The target was 50S ribosomal protein L24 from Flavobacteriales.

Target sequence: MSTIIIGNIHENIKCESFKDPETGRIRVRPLKGQGLPTNLLIECSSKERMAHLEGTKFITENVKVCKKTDGRVYLRAKDQKITKIM

Starting antibody Fv (heavy chain H:, light chain L:, each numbered sequentially): VH: QVQLVESGGGVVRPGRSLRLSCAASGFLLDAYNMNWVRQAPGKGLEWVAYISDDGSNKYYRDSVKGRFTISRDDSKNTLYLQMNSLRTEDTAVYYCARKNPGVLGNIFVESKLDVWGLGTTVTVSS VL: DIVMTQSPLSLSVTPGEPASISCRSSQSLVNSYGVNLLDWYLQKPGHSPQLLIYLASERASGVPDRFSGSGSGTEYTLKISRVEAEDVGVYYCMQSLQWPLTFGQGTKLEIK

Structure prediction before any mutation:
């Protein structure tokens, strides 16, 4: 796994919805092999995330590596937008 | 609740094989790099093996290279350690441990073993 | 291999008193981004190891603030400002800079 810099932008990140076993909620995570840990969650439109079946694949224009005040690292989709690709 | 539980330990003679399992619950194993760490009776911790989240990278301590194989079955949320040609010096409690990134300043880097299993005991004796 | 050397190997502390454990590495643990790849773990009697400190100085979730880590390069220190009975166990440093991952030999902390 490569080192990730908070504030960096990663282009054209493919992602998927899944049911998070810790919370039981539908979340979105990057697909493997794009230089991002797949345990990072993607902040994105809940309308689009919930409009499709669990396991749906999406693409983002980009994501920014962000950190919450409590220290948790996450990815923010540009304009909160994810676009279904399958 | 996040948990790792190992199984498959036992008492075997030198030259035999054992397969350890590590069942994960409360999180998806497919998102994490995983490790095996062992501890001989009365001794310290010793790293054994690593597998990346996609299974594409595996590393072993020299003393087990060629004899042990780390693997994962993410559909079963389970990590494995196949141990062949066991030797008396392999006697230990074996832990699986989840590797997770840490943050310092604006740097996000893989560092910590943040979740450890309960351990399973392997005894190799003649 | 990076050799990790802890001192002392054993210490006995009166409750309420401070404790200090050092860990020295045979080479620098600083990565190309200036981060020290050194963790501290505690193994309480009869239990699995648990993470205390990562990246030399960052406390893991749920670890009391009486635990602190410091150091850089080849020398690192774990401090307990006031030792409590629950702190008994064996403390290990571990480096994550390069393969194989390596631990120190452990420091046993006992209550006097």

Nothing here was measured; all structures and binding effects were computational predictions.

## Trial 1: H:Phe108

The first substitution put tyrosine in place of H:Phe108 in CDR-H3. The phenylalanine had paired backbone to backbone with target Ile4 and nestled against Ile4, Pro37, Leu40 and Val73. Tyrosine seemed to enhance predicted affinity and was carried forward. It kept the same contacts, so an aromatic ring still fitted this hydrophobic patch, but nothing in them explained the benefit of the hydroxyl.

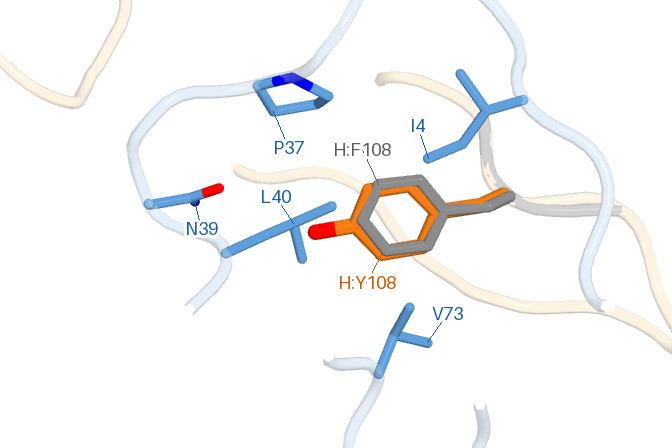
Tyrosine (orange) in place of H:Phe108 (gray), with target Ile4, Pro37, Leu40 and Val73 in blue. Each close-up shows one of several predicted models, with close polar atoms joined by dashes; the description keeps to bonds found in a majority of the models.

## Trial 2: H:Leu28

Isoleucine went in place of H:Leu28, a CDR-H1 residue resting on target Phe18 and Pro21. The computed verdict was a loss, so leucine stayed. Isoleucine reached both partners too, but branching closer to the backbone may have made it a poorer fit against their rings.

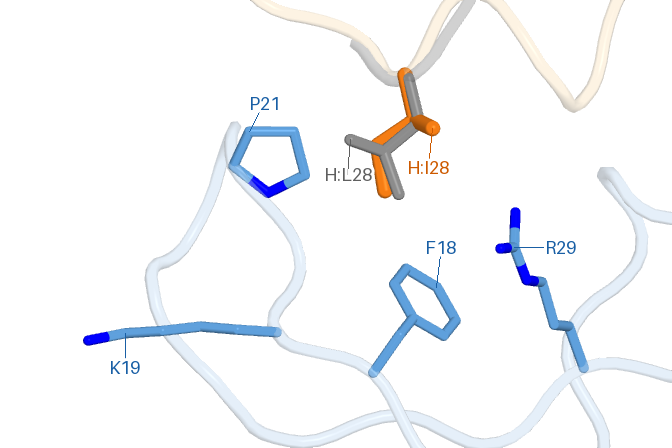
Isoleucine in place of H:Leu28, near target Phe18 and Pro21.

## Trial 3: H:Glu110

Glycine was tried in place of H:Glu110 in CDR-H3, which lay against target Met1. The variant was predicted to bind far less strongly than the best design so far and was dropped. No reliable binding geometry emerged. Besides removing a side chain, glycine may have made the loop too flexible to hold its shape.

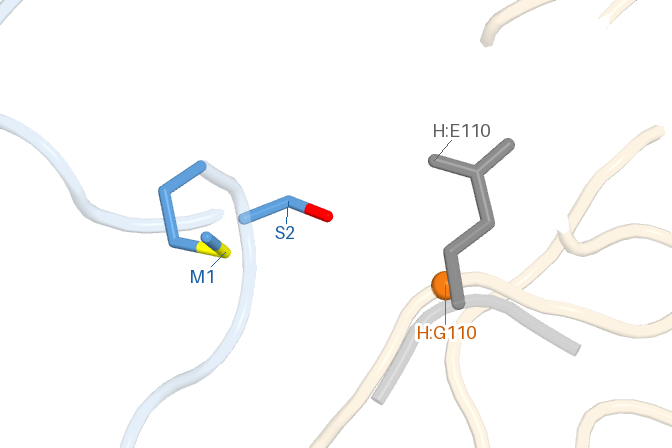
Glycine in place of H:Glu110, with target Met1 and Ser2.

## Trial 4: H:Leu28 and H:Val103

This trial combined glycine in place of H:Leu28 with isoleucine in place of H:Val103. The leucine had covered target Phe18 and Pro21, while the CDR-H3 valine only grazed target Ile6, Lys67, Gly71 and Val73. The pair seemed to diminish predicted affinity sharply and was discarded. The complex could not be modelled with confidence. Losing the leucine's hydrophobic contact was a plausible cause, although crowding at H:103 could also have contributed.

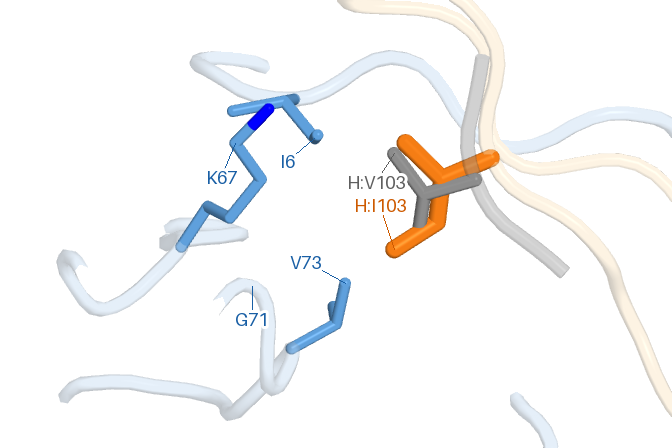
Isoleucine in place of H:Val103, with target Ile6, Lys67, Gly71 and Val73.

## Trial 5: H:Pro101

Tyrosine went in place of H:Pro101, a CDR-H3 residue in marginal contact with target Asn39. The prediction came out as a gain, and the substitution was kept. The new residue leaned on target Pro37 and hydrogen-bonded to Ser2. Further along the loop, H:Val109 met target Thr3, and H:Glu110 formed a backbone pairing with target Ser2. Aromatic rings pack well against proline, which probably helped, as may the closer fit to the target's N-terminus.

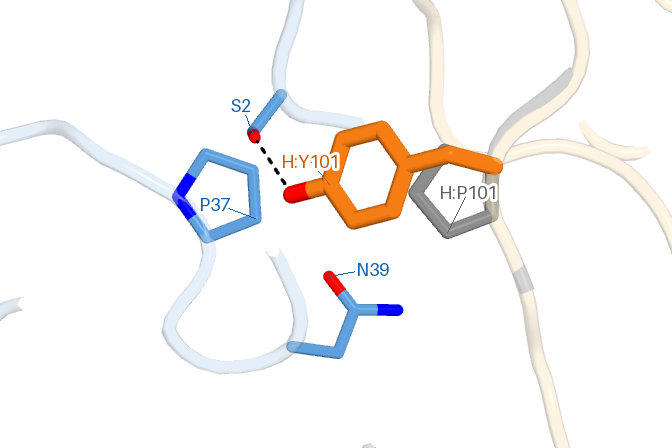
Tyrosine in place of H:Pro101, with target Ser2, Pro37 and Asn39.

## Trial 6: H:Asn100

Next came glutamine in place of H:Asn100, which hydrogen-bonded from CDR-H3 to target Asn39. The modelled variant bound about as strongly as the best design so far and was not adopted. Glutamine also bonded to target Asn39, suggesting that the longer amide simply did the same job.

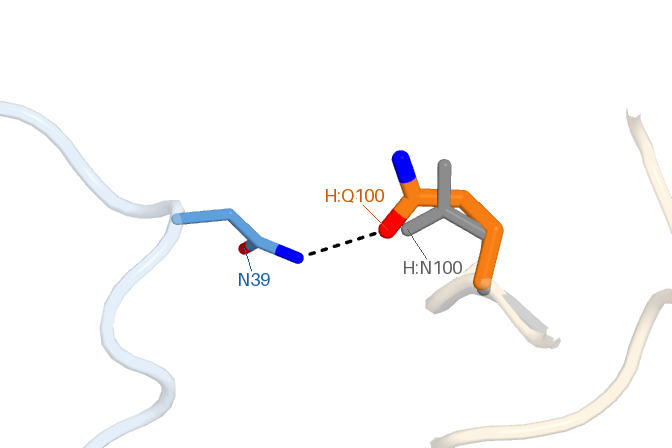
Glutamine in place of H:Asn100, beside target Asn39.

## Trial 7: H:Asn100 and H:Val103

Histidine in place of H:Asn100 came together with alanine in place of H:Val103. The asparagine had bonded to target Asn39, and the valine had skimmed target Ile6, Lys67, Gly71 and Val73. Together they seemed to enhance predicted affinity, and both were carried forward.

Histidine gave up the hydrogen bond, and both new residues touched the old partners only lightly. However, H:Ala31 gained a backbone hydrogen bond to target Asn39 and H:Tyr108 reached target Ile6, while the H:Val109 and H:Glu110 contacts from trial 5 disappeared. The benefit may have come from the loops resettling, and neither substitution could be credited alone.

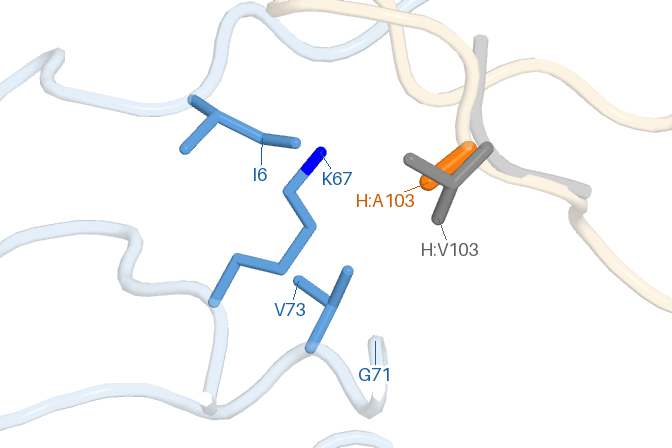
Alanine in place of H:Val103, with target Ile6, Lys67, Gly71 and Val73.

## Trial 8: H:Ala31

Histidine was tried in place of H:Ala31 in CDR-H1, which sat against target Asn39 and made a backbone hydrogen bond to it. The verdict was a predicted loss, and alanine remained. Histidine kept those interactions, added packing with target Phe18, Arg29 and Thr38, and hydrogen-bonded to Arg29. H:Asp30 also gained a salt bridge to target Lys32, and H:Asp53 a hydrogen bond to target Thr38. These extra contacts did not explain the loss; perhaps burying a bulky polar ring cost more than they returned.

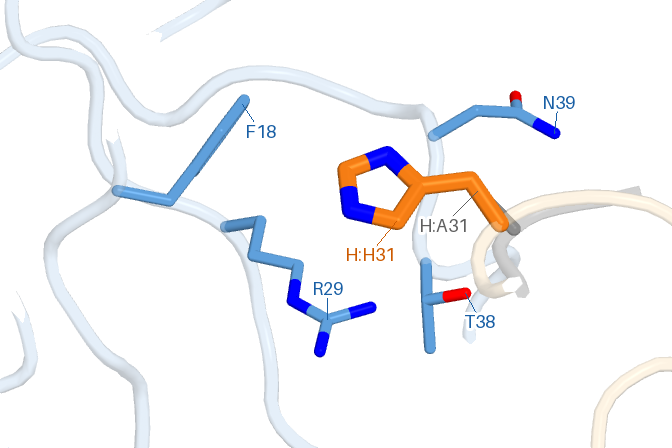
Histidine in place of H:Ala31, among target Phe18, Arg29, Thr38 and Asn39.

## Trial 9: H:Gly55 and H:Asn106

Serine went in place of H:Gly55 in CDR-H2, and leucine in place of H:Asn106 in CDR-H3. The glycine had no lasting contact with the target, whereas the asparagine paired its backbone with that of target Ile6. Predicted binding was about as strong as for the best design so far, and neither was kept. Serine remained uninvolved, while leucine preserved the pairing and packed against target Ile6. That may have been an even trade, since H:Tyr108 lost target Ile6 and H:Gly105 lost its backbone hydrogen bond to target Lys67.

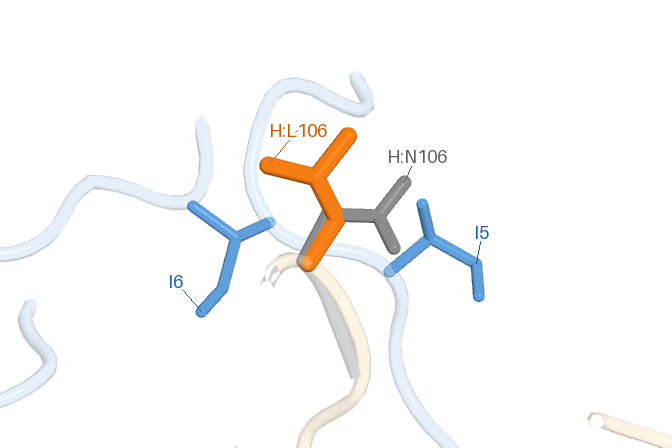
Leucine in place of H:Asn106, with target Ile5 and Ile6.

## Trial 10: H:Ile107 and H:Tyr108

Leucine was put in place of both H:Ile107 and H:Tyr108 in CDR-H3. The isoleucine had brushed target Thr3 through Ile6, and the tyrosine by then rested on target Ile4, Ile6, Leu40 and Val73. The double substitution seemed to diminish computed affinity and was set aside. H:Leu107 packed against target Thr3, and H:Leu108 retained the backbone pairing and all the packing except with target Ile6. L:Tyr33 also lost target Ile5, and L:Trp99 lost target Met1. Leucine may have filled the patch less well than a ring, though its effect was not isolated.

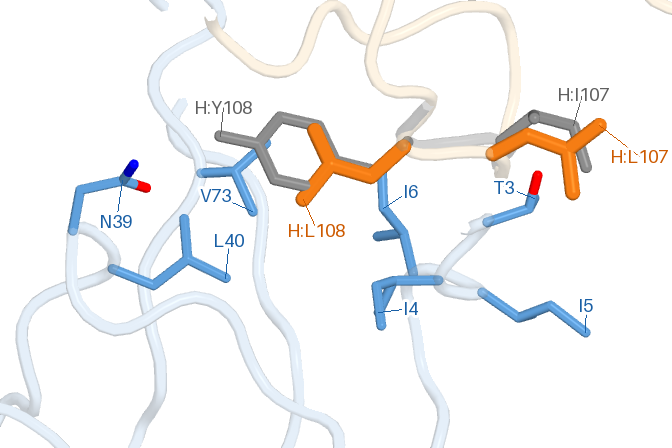
Leucines in place of H:Ile107 and H:Tyr108, with target Thr3 through Ile6, Leu40 and Val73.

## Trial 11: H:Asn106

Phenylalanine went in place of H:Asn106, the backbone partner of target Ile6. The computed verdict was neutral, so asparagine stayed. The pairing survived and the ring added no packing. As with leucine, this suggested that the position worked mainly through its backbone.

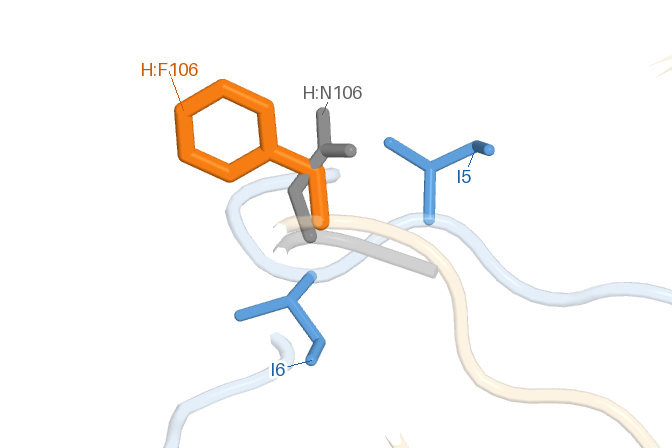
Phenylalanine in place of H:Asn106, with target Ile5 and Ile6.

## Trial 12: H:Asp53 and L:Asn31

This trial put arginine in place of H:Asp53 in CDR-H2 and phenylalanine in place of L:Asn31 in CDR-L1. The aspartate had a backbone hydrogen bond to target Lys32, and the asparagine just reached target Thr3. The variant was predicted to bind much less strongly than the best design so far and was dropped.

Arginine lost that bond and only grazed target Pro37 and Thr38, while phenylalanine made glancing contact with target Met1 and Thr3. H:Asp30 lost its own backbone hydrogen bond to target Lys32, and L:Trp99 left target Met1. A positive charge near the lysine was a likely culprit, but the phenylalanine could not be ruled out.

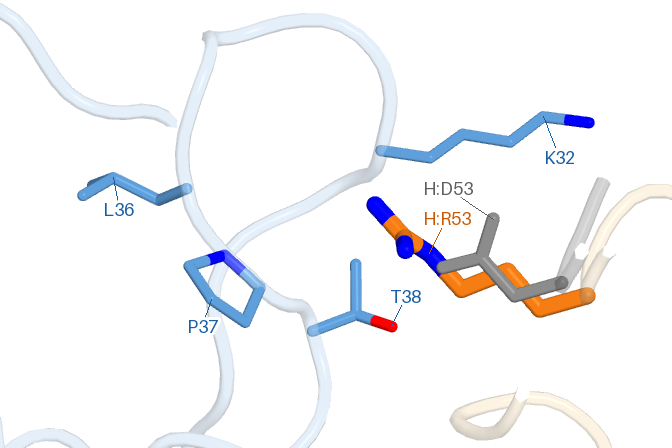
Arginine in place of H:Asp53, near target Lys32, Pro37 and Thr38.

## Trial 13: H:Ile107 and H:Tyr108

Asparagine in place of H:Ile107 accompanied leucine in place of H:Tyr108. The isoleucine had lain loosely along target Thr3 through Ile6, with the tyrosine on the patch around target Ile4. This pair seemed to diminish predicted affinity greatly and was rejected. H:Asn107 met target Thr3, H:Leu108 again missed target Ile6, and H:Gly105 lost its bond to target Lys67. The variant differed from trial 10 only at H:107, so the larger drop suggested that a polar residue suited this stretch of strand less well than a hydrophobic one.

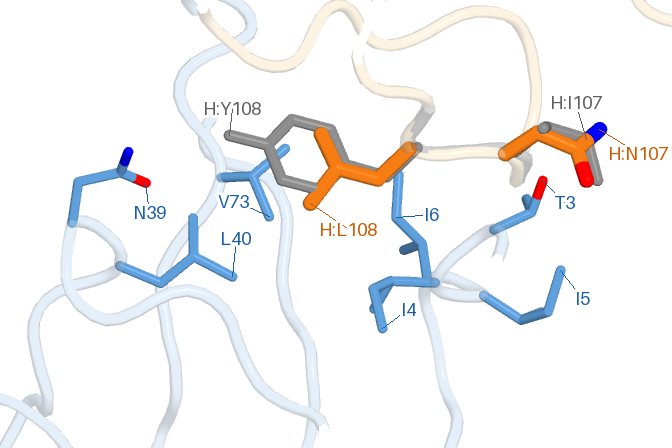
Asparagine in place of H:Ile107 and leucine in place of H:Tyr108, with target Thr3 through Ile6, Leu40 and Val73.

## Trial 14: L:Tyr33

Arginine was tried in place of L:Tyr33, a CDR-L1 residue lying on target Thr3 and Ile5. The prediction came out neutral, and tyrosine was retained. Arginine held on to target Thr3 alone, and H:Tyr108 slipped off target Ile6. Apparently neither lost contact was essential.

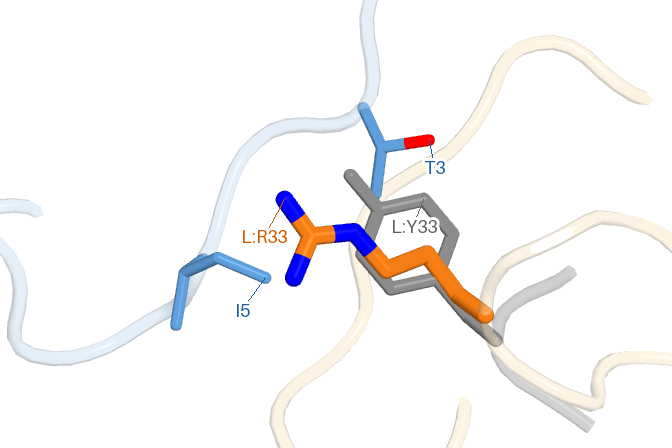
Arginine in place of L:Tyr33, with target Thr3 and Ile5.

## Trial 15: H:Asp30 and H:Ile107

Glycine went in place of H:Asp30 in CDR-H1, with leucine in place of H:Ile107. The aspartate had a salt bridge to target Arg29 and a backbone hydrogen bond to target Lys32; the isoleucine skimmed target Thr3 through Ile6. The modelled variant bound far less strongly than the best design so far and was discarded.

Glycine kept the hydrogen bond but lost the salt bridge, leucine packed against target Thr3, and H:Tyr108 lost target Ile6. New contacts from H:Asp74, H:Lys99 and H:Glu110, to target Lys32, Met1 and Ser2 respectively, did not compensate. The missing charge pair probably mattered, although H:Leu107 had also featured in an earlier loss.

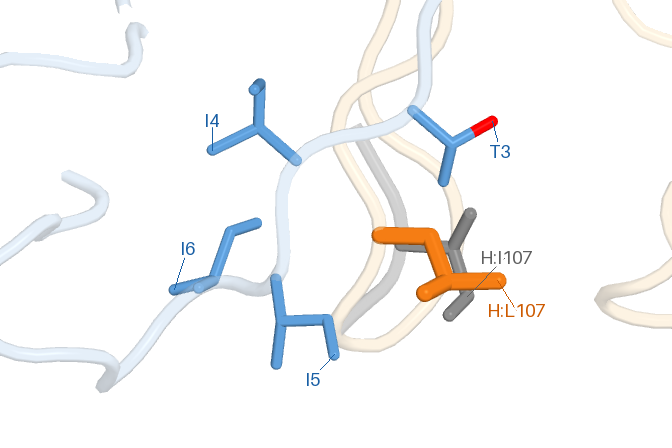
Leucine in place of H:Ile107, alongside target Thr3 through Ile6.

## Trial 16: H:Tyr101

Serine was put in place of H:Tyr101, which at this stage rested only on target Pro37. It seemed to leave predicted affinity intact, and the best design so far stood. Serine made no persistent contact and H:Tyr108 lost target Ile6, but H:Val109 regained target Thr3, and H:Asp53 exchanged its backbone hydrogen bond to target Lys32 for a salt bridge. Those shifts may have compensated, or the gain in trial 5 may have owed more to removing proline than to adding a ring.

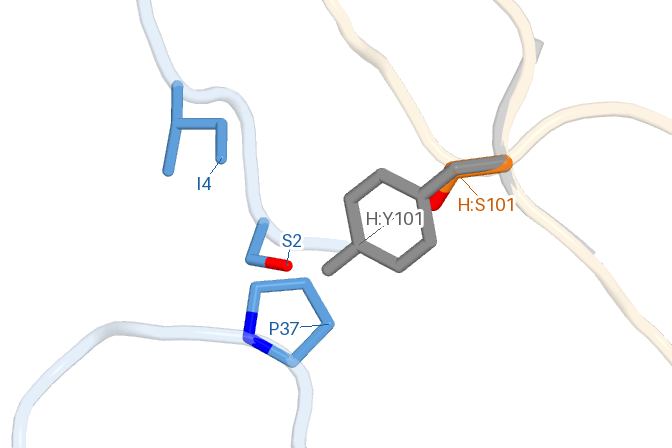
Serine in place of H:Tyr101, with target Ser2, Ile4 and Pro37.

## The resulting design

The overall best was the design from trial 7, with histidine in place of H:Asn100, tyrosine in place of H:Pro101, alanine in place of H:Val103 and tyrosine in place of H:Phe108. It was predicted to bind far better than the start, with a confidently modelled interface.

Final sequence: VH: QVQLVESGGGVVRPGRSLRLSCAASGFLLDAYNMNWVRQAPGKGLEWVAYISDDGSNKYYRDSVKGRFTISRDDSKNTLYLQMNSLRTEDTAVYYCARKHYGALGNIYVESKLDVWGLGTTVTVSS VL: DIVMTQSPLSLSVTPGEPASISCRSSQSLVNSYGVNLLDWYLQKPGHSPQLLIYLASERASGVPDRFSGSGSGTEYTLKISRVEAEDVGVYYCMQSLQWPLTFGQGTKLEIK

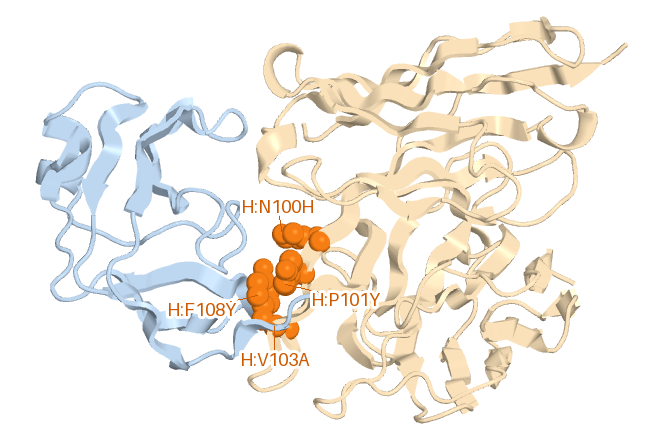
The whole final complex, with the target in pale blue, the binder in pale orange and the substituted side chains as orange spheres.

## What the predictions favored

The predictions favored a CDR-H3 running along the target's N-terminal strand, with H:106 and H:108 pairing their backbones with target Ile6 and Ile4. Tyrosine did best at H:108, covering target Ile4, Ile6, Leu40 and Val73, and isoleucine remained the preferred neighbor at H:107. Histidine at H:100 and alanine at H:103 were favored as a pair. Side chains mattered less at H:106 and L:33, and H:101 accepted either tyrosine or serine.

Beyond that strand, the favored design kept leucine at H:28 against target Phe18 and Pro21, a small residue at H:31 beside target Asn39, and aspartates at H:30 and H:53 facing target Arg29 and Lys32. The evidence for those aspartates came only from double substitutions.

The predictions argued against glycine at H:110, isoleucine at H:28, histidine at H:31 and asparagine at H:107. Less directly, they also disfavored stripping the side chain from H:28 or H:30, reversing the charge at H:53 and giving up the aromatic ring at H:108.